The target is a DUF4440 domain-containing protein, or possibly one domain of it, with the sequence: MSNQMDQAIQSVIDLHVLIENVFTGKNAEQSLSPLLDSFDQNFKMVTVQGHSIGFAEVNSLFSQNIGKKPSLKINIIKNTALYEFENYCWVQYQEHQQTDETETVRTSTACIRVEDKKCSWVYLHETLVPSS

The starting design is a 65-residue minibinder with the sequence: NNYYQFSKDDFWDYLTILESYVKNLYENGEADEEELREIAEDWMEGYPDEEFREKMEEFLEELFQ

In silico complex, binder last:
Amino acid sequence: MSNQMDQAIQSVIDLHVLIENVFTGKNAEQSLSPLLDSFDQNFKMVTVQGHSIGFAEVNSLFSQNIGKKPSLKINIIKNTALYEFENYCWVQYQEHQQTDETETVRTSTACIRVEDKKCSWVYLHETLVPSS
Amino acid sequence: NNYYQFSKDDFWDYLTILESYVKNLYENGEADEEELREIAEDWMEGYPDEEFREKMEEFLEELFQ
């Protein structure tokens, strides 16, 4: 695995620590700016409901919902290198989310651009894994 | 039935995303009121919830004034 792919794989973990911090409100003040800075300004994603959104919607999601999921726990279960071309790394992972009331698993595919030691998320596609 | 709908815990996330999406299209001149009501209706059909619809309709009325 290349050095840049190692960084992209680690970025999946680091991003979700920041997301958990923001949604739980635990260390949210120090987490929101690094979280938003992890996304490229031209970031695009497809949500589990099949909607295409960009950075503006992701910014609104995190900025307006600090502390809204105080019991949230996120675990990255599988974190797999798919492909790399130039400084773009494609990864696929599963994200286990649970709160006091719900539990979900998503399979997600992301493209992460690596420049020096900075990872910028440029694409994300999420699918919901059906619960039994 | 839409088997992939999220619980009420995801209500605010989904509302925030839709409001931001609609507002950005409107303010950028990329869609008019009629188009945005159709877009919002499609999202509301994907998440059929009376409170969600009420808040989205309130938002649209406020946006177009």

The site combines a helical stretch of the target, from Glu57 to Gln64, with strand residues His51, Ile53 and Leu128 and loop residues including Gln49, Asn65 and Lys69. The binder meets it mainly with its first helix, along with Tyr4 and Phe6 from its N-terminal loop and Trp43 from its second helix. All structures and binding outcomes here are computational predictions, and none has been measured experimentally. Each trial mutates the parent sequence, meaning the best design up to that point.

## Trial 1: I17L/Y21K

If I17L/Y21K is introduced, the predicted verdict for binding is improvement. In the binder's first helix, Leu17 rests on target Ile53, Glu57 and Leu61, just as isoleucine does. Lys21 keeps the tyrosine's contact with target Glu57 and adds a hydrogen bond to the backbone of target Ser52. A flexible, positive side chain plausibly suits this acidic neighbourhood, although the two mutations cannot be credited separately. Both enter the parent sequence.

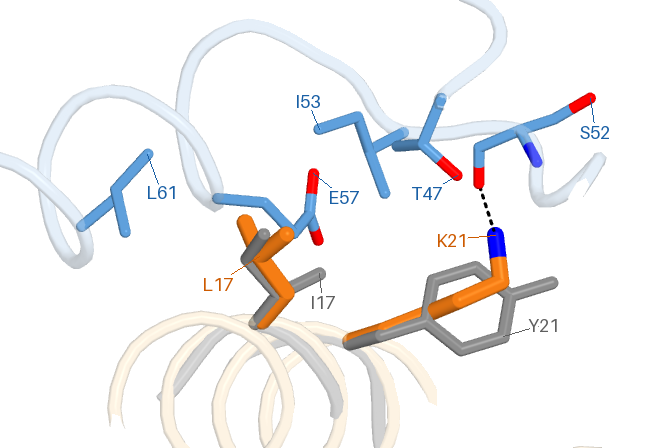
I17L/Y21K beside target Ser52, Ile53, Glu57 and Leu61, with old side chains in gray, new ones in orange and target residues in blue. Each close-up shows one of several predicted models, with close polar atoms joined by dashes; the text counts only contacts that most of the models share.

## Trial 2: D13E/W43F

If D13E/W43F were made, binding would probably be severely compromised. In the parent, binder Asp13 touches target Leu61 and forms a salt bridge with Lys69, while binder Trp43 lies against target His51 and Ile53 and hydrogen-bonds to the histidine. Glutamate lengthens the acid, and phenylalanine shrinks the ring and removes its donor. The variant has no reliable pose, and either change could be responsible.

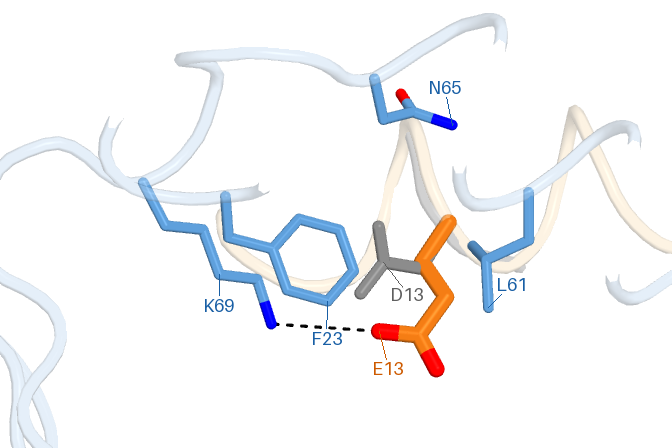
D13E near target Phe23, Leu61, Asn65 and Lys69.

## Trial 3: S20Y/K21Y

For the S20Y/K21Y variant, predicted affinity falls steeply relative to the parent. Binder Ser20 normally sits against target Glu57 and hydrogen-bonds to Ser60, and binder Lys21 reaches the backbone of target Ser52. With tyrosines at both positions, no convincing complex emerges. Because the starting design accommodates Tyr21, crowding at position 20 is the likelier cause.

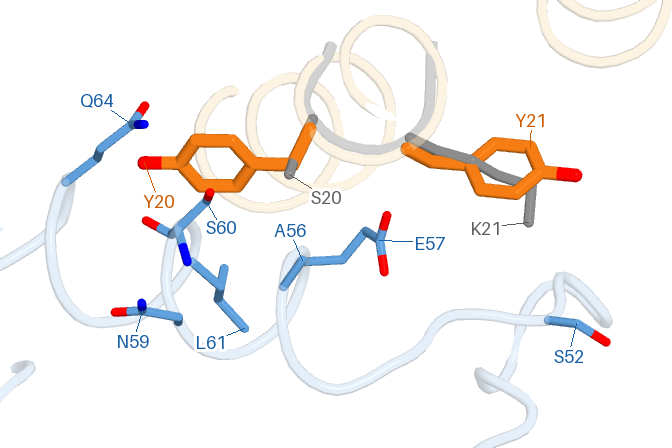
S20Y/K21Y laid onto the earlier design's pose, near target Ser52, Glu57 and Ser60.

## Trial 4: D13Q/S20V

With D13Q/S20V, the expected verdict is severe impairment, and the binder's placement becomes uncertain. Glutamine lacks the charge that pairs binder Asp13 with target Lys69. Valine replaces the hydroxyl that binder Ser20 offers target Ser60 with a branched, nonpolar group. Lost charge pairing and added bulk are both plausible explanations.

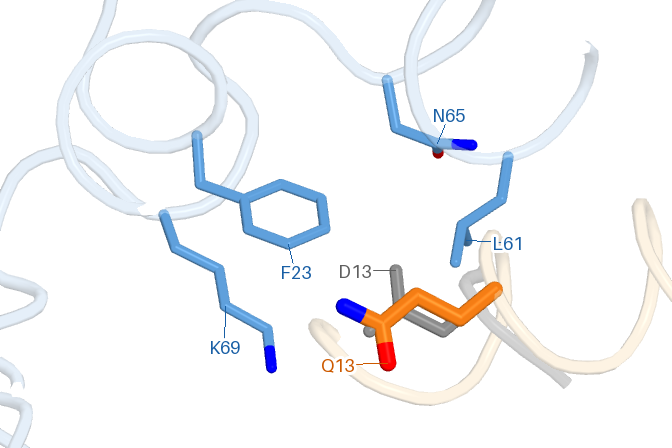
D13Q near target Phe23, Leu61, Asn65 and Lys69.

## Trial 5: D9F/W43G

Making D9F/W43G would probably weaken binding greatly. Binder Asp9, in the first helix, lies against target Lys69, where an acid seems a more natural partner than a phenyl ring. Glycine at binder position 43 removes the whole side chain that covers target His51 and Ile53. No dependable pose remains to distinguish the two effects.

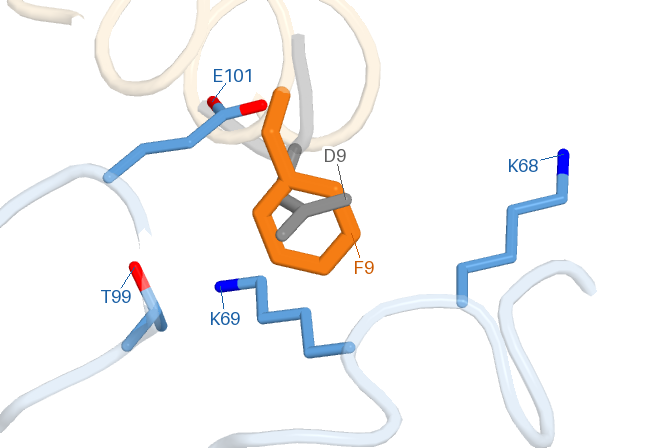
D9F laid onto the earlier design's pose, near target Lys68, Lys69, Thr99 and Glu101.

## Trial 6: L17G/S20I

For L17G/S20I, computed affinity drops sharply, and the binder finds no settled position. Glycine strips away binder Leu17's packing on target Ile53, Glu57 and Leu61, and tends to destabilize helices. Isoleucine puts a larger group where binder Ser20 meets target Glu57 and Ser60. Every enlargement of position 20 so far has fared badly, though always alongside another mutation.

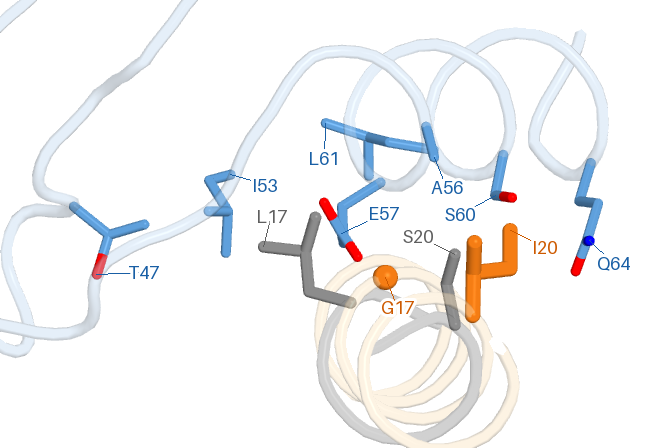
L17G/S20I laid onto the earlier design's pose, near target Ile53, Glu57, Ser60 and Leu61.

## Trial 7: W43Y

If W43Y is introduced alone, the prediction is a large impairment, with no trustworthy pose. Tyrosine is aromatic and can donate a hydrogen bond, but its ring is smaller and its donor lies elsewhere. The result suggests that target His51 and Ile53 need the particular size and geometry of the binder's tryptophan.

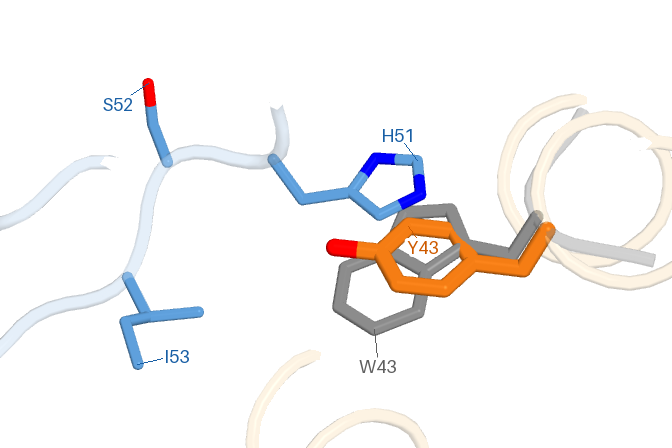
W43Y laid onto the earlier design's pose, near target His51, Ser52 and Ile53.

## Trial 8: G46T

Were G46T made, binding would probably be little affected. Gly46, in the binder's second helix, has no consistent partner, whereas threonine reaches target Gln49. Elsewhere, binder Asn24 loses a hydrogen bond to target Glu57, so gain and loss may cancel. The parent is retained.

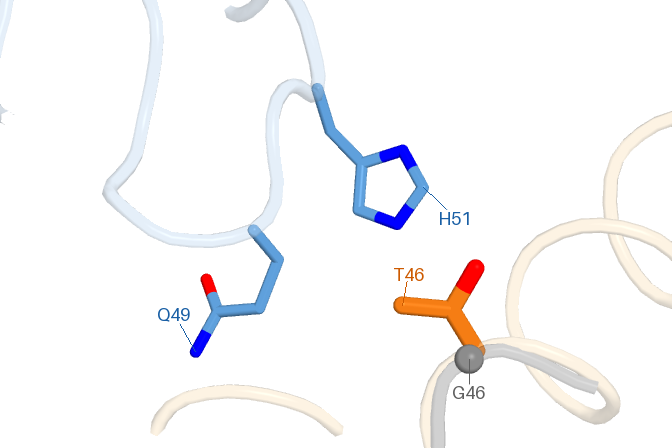
G46T beside target Gln49 and His51.

## Trial 9: K8R/L17Y

For K8R/L17Y, predicted affinity stays about level, although the pose changes. Binder position 8 makes no lasting contact as lysine or arginine. Binder Tyr17 leaves the leucine's site for target His16, Val17, Ile74, Asn75 and Ile76, and hydrogen-bonds to target Glu20 and the His16 backbone. The ring may fit poorly in the original site while finding acceptable partners elsewhere. Neither mutation is kept.

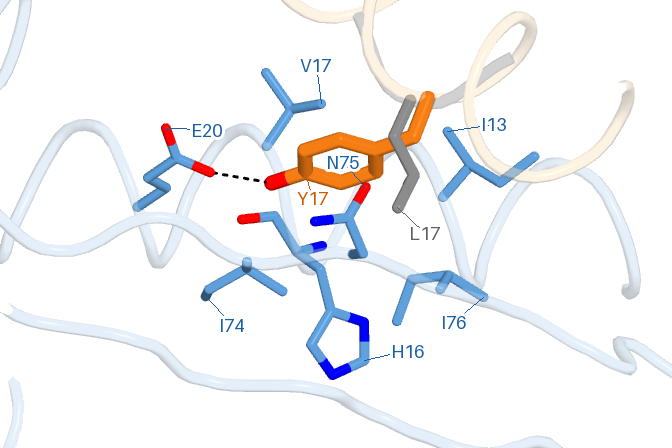
L17Y with the old binder laid onto the new pose, near target His16, Val17, Glu20 and Ile74 to Ile76.

## Trial 10: W43F

If W43F is introduced by itself, the modelled verdict is a major loss of binding, without a credible pose. Phenylalanine cannot hydrogen-bond to target His51 and offers less surface to it and to Ile53. This mutation alone could therefore account for trial 2, leaving the effect of D13E unresolved.

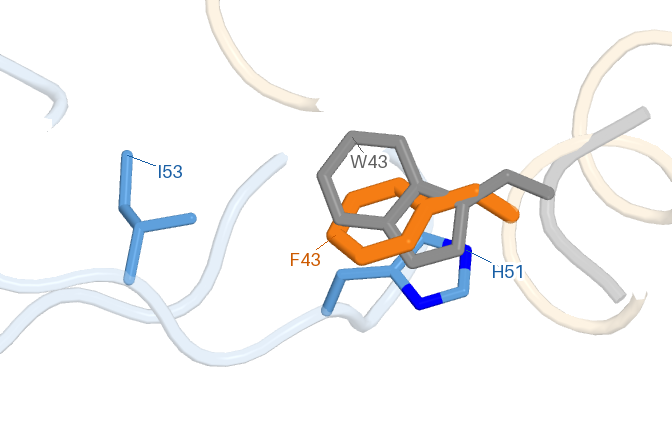
W43F beside target His51 and Ile53.

## Trial 11: K8E/L17N

With K8E/L17N, binding would probably be compromised. Binder position 8 still has no regular partner. Binder Asn17, in a changed pose, touches target Asn75 and Ile76 and hydrogen-bonds to the Ile76 backbone. A short polar amide is presumably a poor substitute for leucine against target Ile53 and Leu61, though a contribution from the charge reversal cannot be excluded.

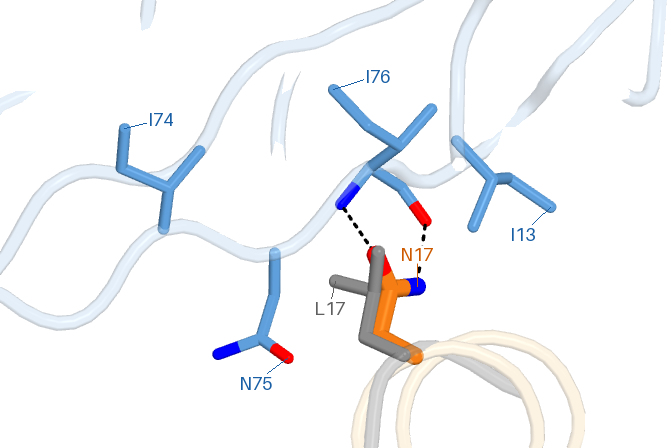
L17N with the old binder laid onto the new pose, near target Ile13, Ile74, Asn75 and Ile76.

## Trial 12: G46T/P48N

For G46T/P48N, predicted affinity rises. Binder Thr46 now contacts both Gln49 and His51 of the target, while binder position 48, in a loop, stays off the interface. Binder Asp9 gains contact with target Thr99, though it also nears the like-charged Glu101, and binder Thr16 reaches target Leu61. Since G46T alone is neutral, replacing the proline appears to matter, perhaps by letting the loop relax. Both mutations are carried forward.

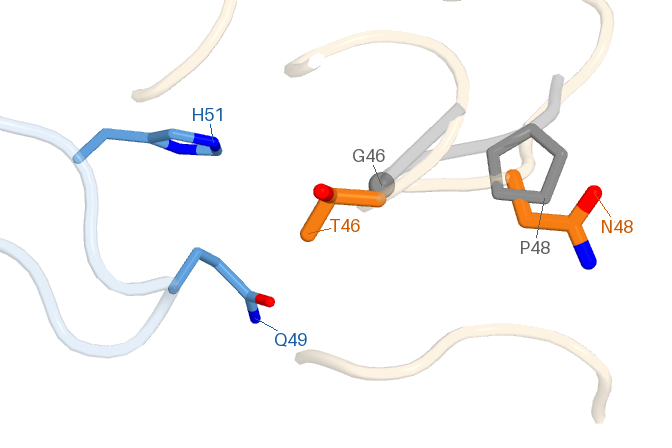
G46T/P48N with target Gln49 and His51.

## Trial 13: Y14N/S20A

If Y14N/S20A is introduced, the computed verdict is improvement. Binder Tyr14 leans on target Gln49, which asparagine only grazes. Binder Ala20 stays against target Glu57 but gives up the hydrogen bond to Ser60. Binder Asn24 now meets target Ala56 and binder Tyr47 hydrogen-bonds to target His51, while the contacts of binder Asp9 with target Thr99 and binder Thr16 with target Leu61 disappear. Small, helix-favoring alanine may suit position 20 better than the bulkier replacements, but its share of the gain is unknown. The pair joins the parent.

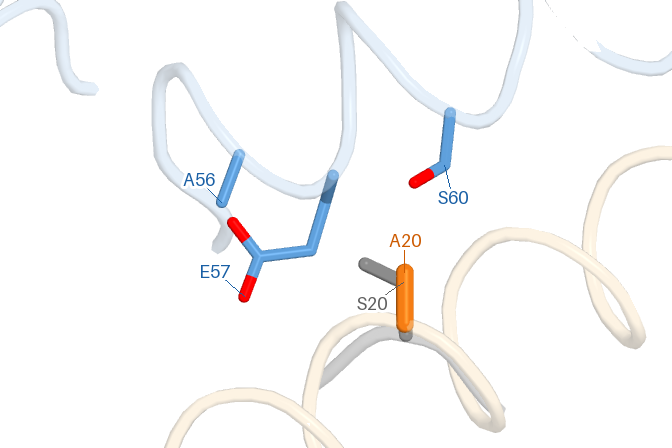
S20A beside target Ala56, Glu57 and Ser60.

## Trial 14: W12N

If W12N were made, binding would probably be improved. Trp12, in the binder's first helix, has no stable contact with the target, and asparagine merely brushes target Asn65. Binder Asn24 also loses touch with target Ala56. These contacts do not explain the gain, but the mutation is adopted.

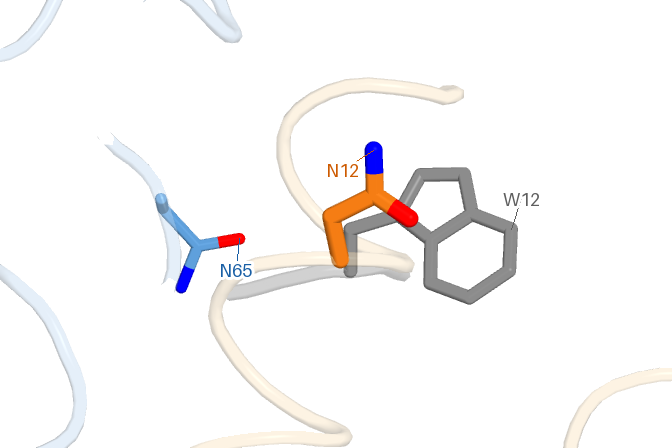
W12N beside target Asn65.

## Trial 15: Y4Q/K8E

For Y4Q/K8E, expected affinity is essentially unchanged. Glutamine forfeits the packing and hydrogen bond between binder Tyr4 and target Gln49. Binder Glu8 places a negative charge near target Glu101, which lysine scarcely reaches, while binder Asn24 regains target Ala56. The tolerance of these changes suggests that this end of the binder is not decisive. The parent stands.

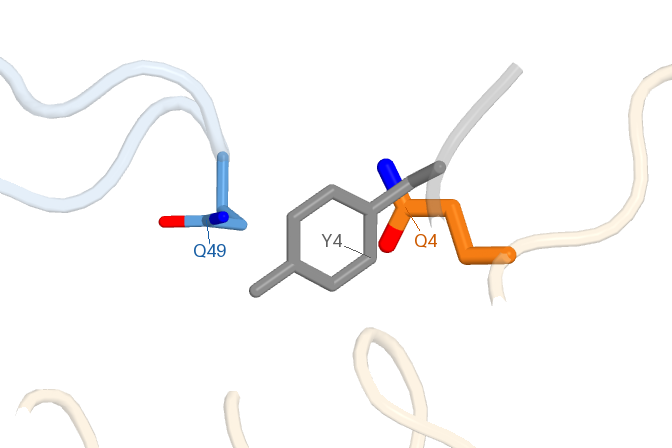
Y4Q beside target Gln49.

## Trial 16: E50P

If E50P is introduced, the predicted verdict is no appreciable change. Position 50, in the binder's third helix, is away from the target as either residue, which probably explains the indifference. Binder Asn24 again touches target Ala56 without evident benefit, and the mutation is not retained.

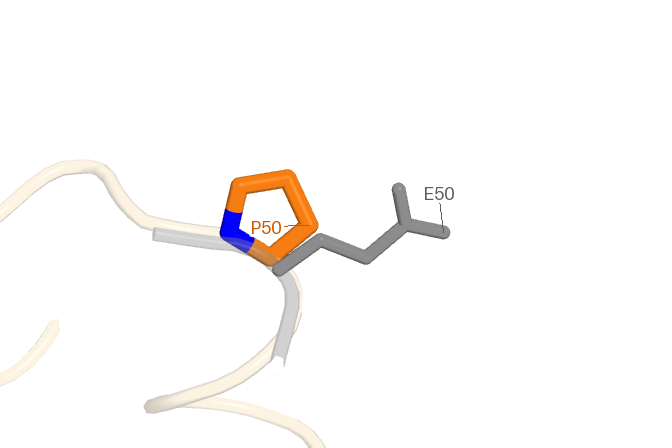
E50P, with no target residue close enough to be drawn.

## Trial 17: W43F/T46E

Making W43F/T46E would probably compromise binding severely. Binder Phe43 keeps contact with target His51 but loses Ile53, and binder Glu46 hydrogen-bonds to the histidine on which threonine rests. Binder Tyr47 loses its own bond to that histidine, and new contacts from binder Asp13 to target Phe23 and binder Leu18 to target His51 do not compensate. Trp43 has no hydrogen bond to target His51 in this parent, so the result hints that its breadth matters, although T46E may also contribute.

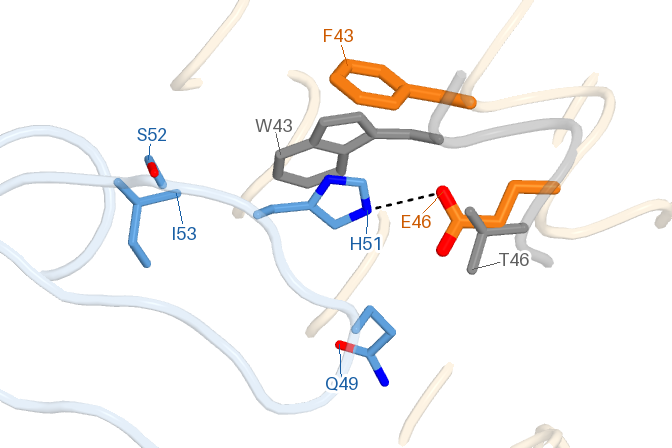
W43F/T46E beside target Gln49, His51, Ser52 and Ile53.

## Trial 18: Y47A/M56A

For Y47A/M56A, modelled affinity rises. Alanine at the end of the binder's second helix abandons Tyr47's packing on target Gln49 and His51 and its hydrogen bond to the latter. Binder position 56, in the third helix, is outside the interface before and after. Binder Asn24 recovers target Ala56, but that contact also appears in neutral trials, so the contacts leave the gain unexplained. Both alanines pass into the parent.

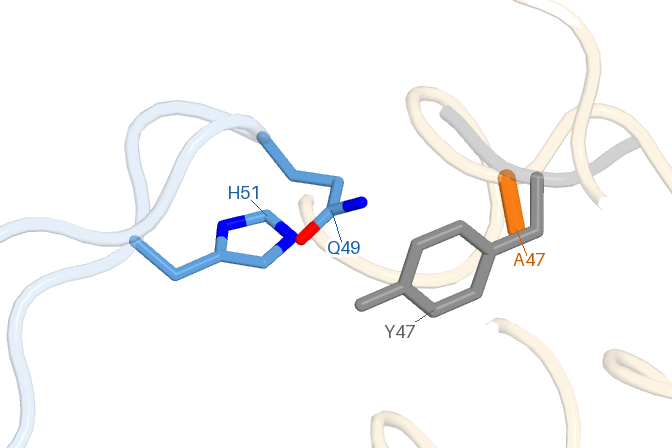
Y47A near target Gln49 and His51.

## Trial 19: L17Y/T46F

If L17Y/T46F is introduced, the predicted verdict is severe impairment. The pose shifts, and binder Tyr17 again lies among target His16, Val17 and Ile74 to Ile76, hydrogen-bonding to target Glu20 and the backbone of His16 and Val17. Binder Phe46 meets target Gln98 in place of Gln49 and His51. A similar relocation is neutral in trial 9, so the loss may reflect T46F or the altered parent.

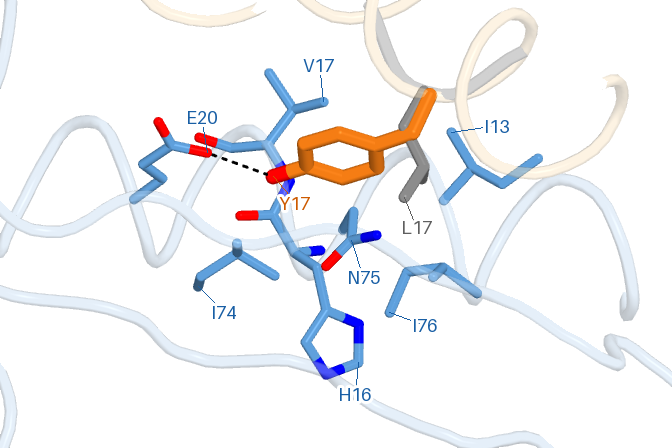
L17Y with the old binder laid onto the new pose, near target His16, Val17, Glu20 and Ile74 to Ile76.

## The resulting design

The best design comes from trial 18 and carries W12N/Y14N/I17L/S20A/Y21K/G46T/Y47A/P48N/M56A. Its interface is modelled with confidence, and it is predicted to bind far better than the starting design. Its sequence is: NNYYQFSKDDFNDNLTLLEAKVKNLYENGEADEEELREIAEDWMETANDEEFREKAEEFLEELFQ

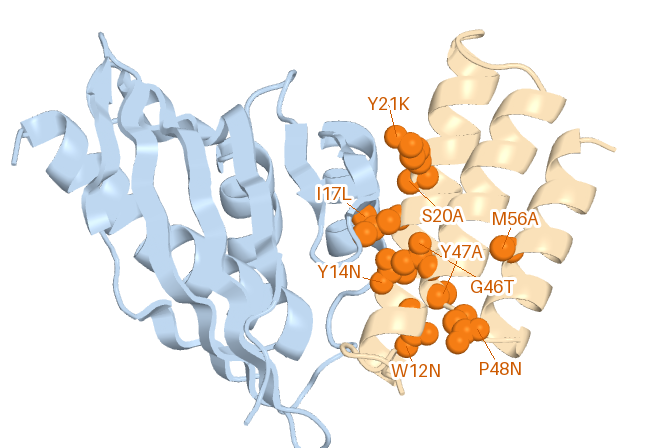
The whole final complex, with the target in pale blue, the binder in pale orange and side chains that differ from the start as orange spheres.

The predictions most clearly favor tryptophan at binder position 43, spanning target His51 and Ile53. They also favor an aliphatic residue such as leucine at 17 against target Ile53, Glu57 and Leu61. On evidence from paired mutations, they prefer a small residue at 20, a lysine at 21 reaching target Ser52 and Glu57, and an aspartate at 13 paired with target Lys69. Binder Thr46 covers target Gln49 and His51, with its benefit seen only alongside P48N. Binder Asp9 and Thr16 add contacts with target Lys69 and Asn65 respectively, although neither is tested alone.

The predictions disfavor smaller rings at binder position 43, bulk at 20, and glycine, asparagine or tyrosine at 17, where variants lose or change their pose. Large aromatics at 12, 14 and 47 appear dispensable, since the designs that shed them are predicted to bind better even where contacts are lost.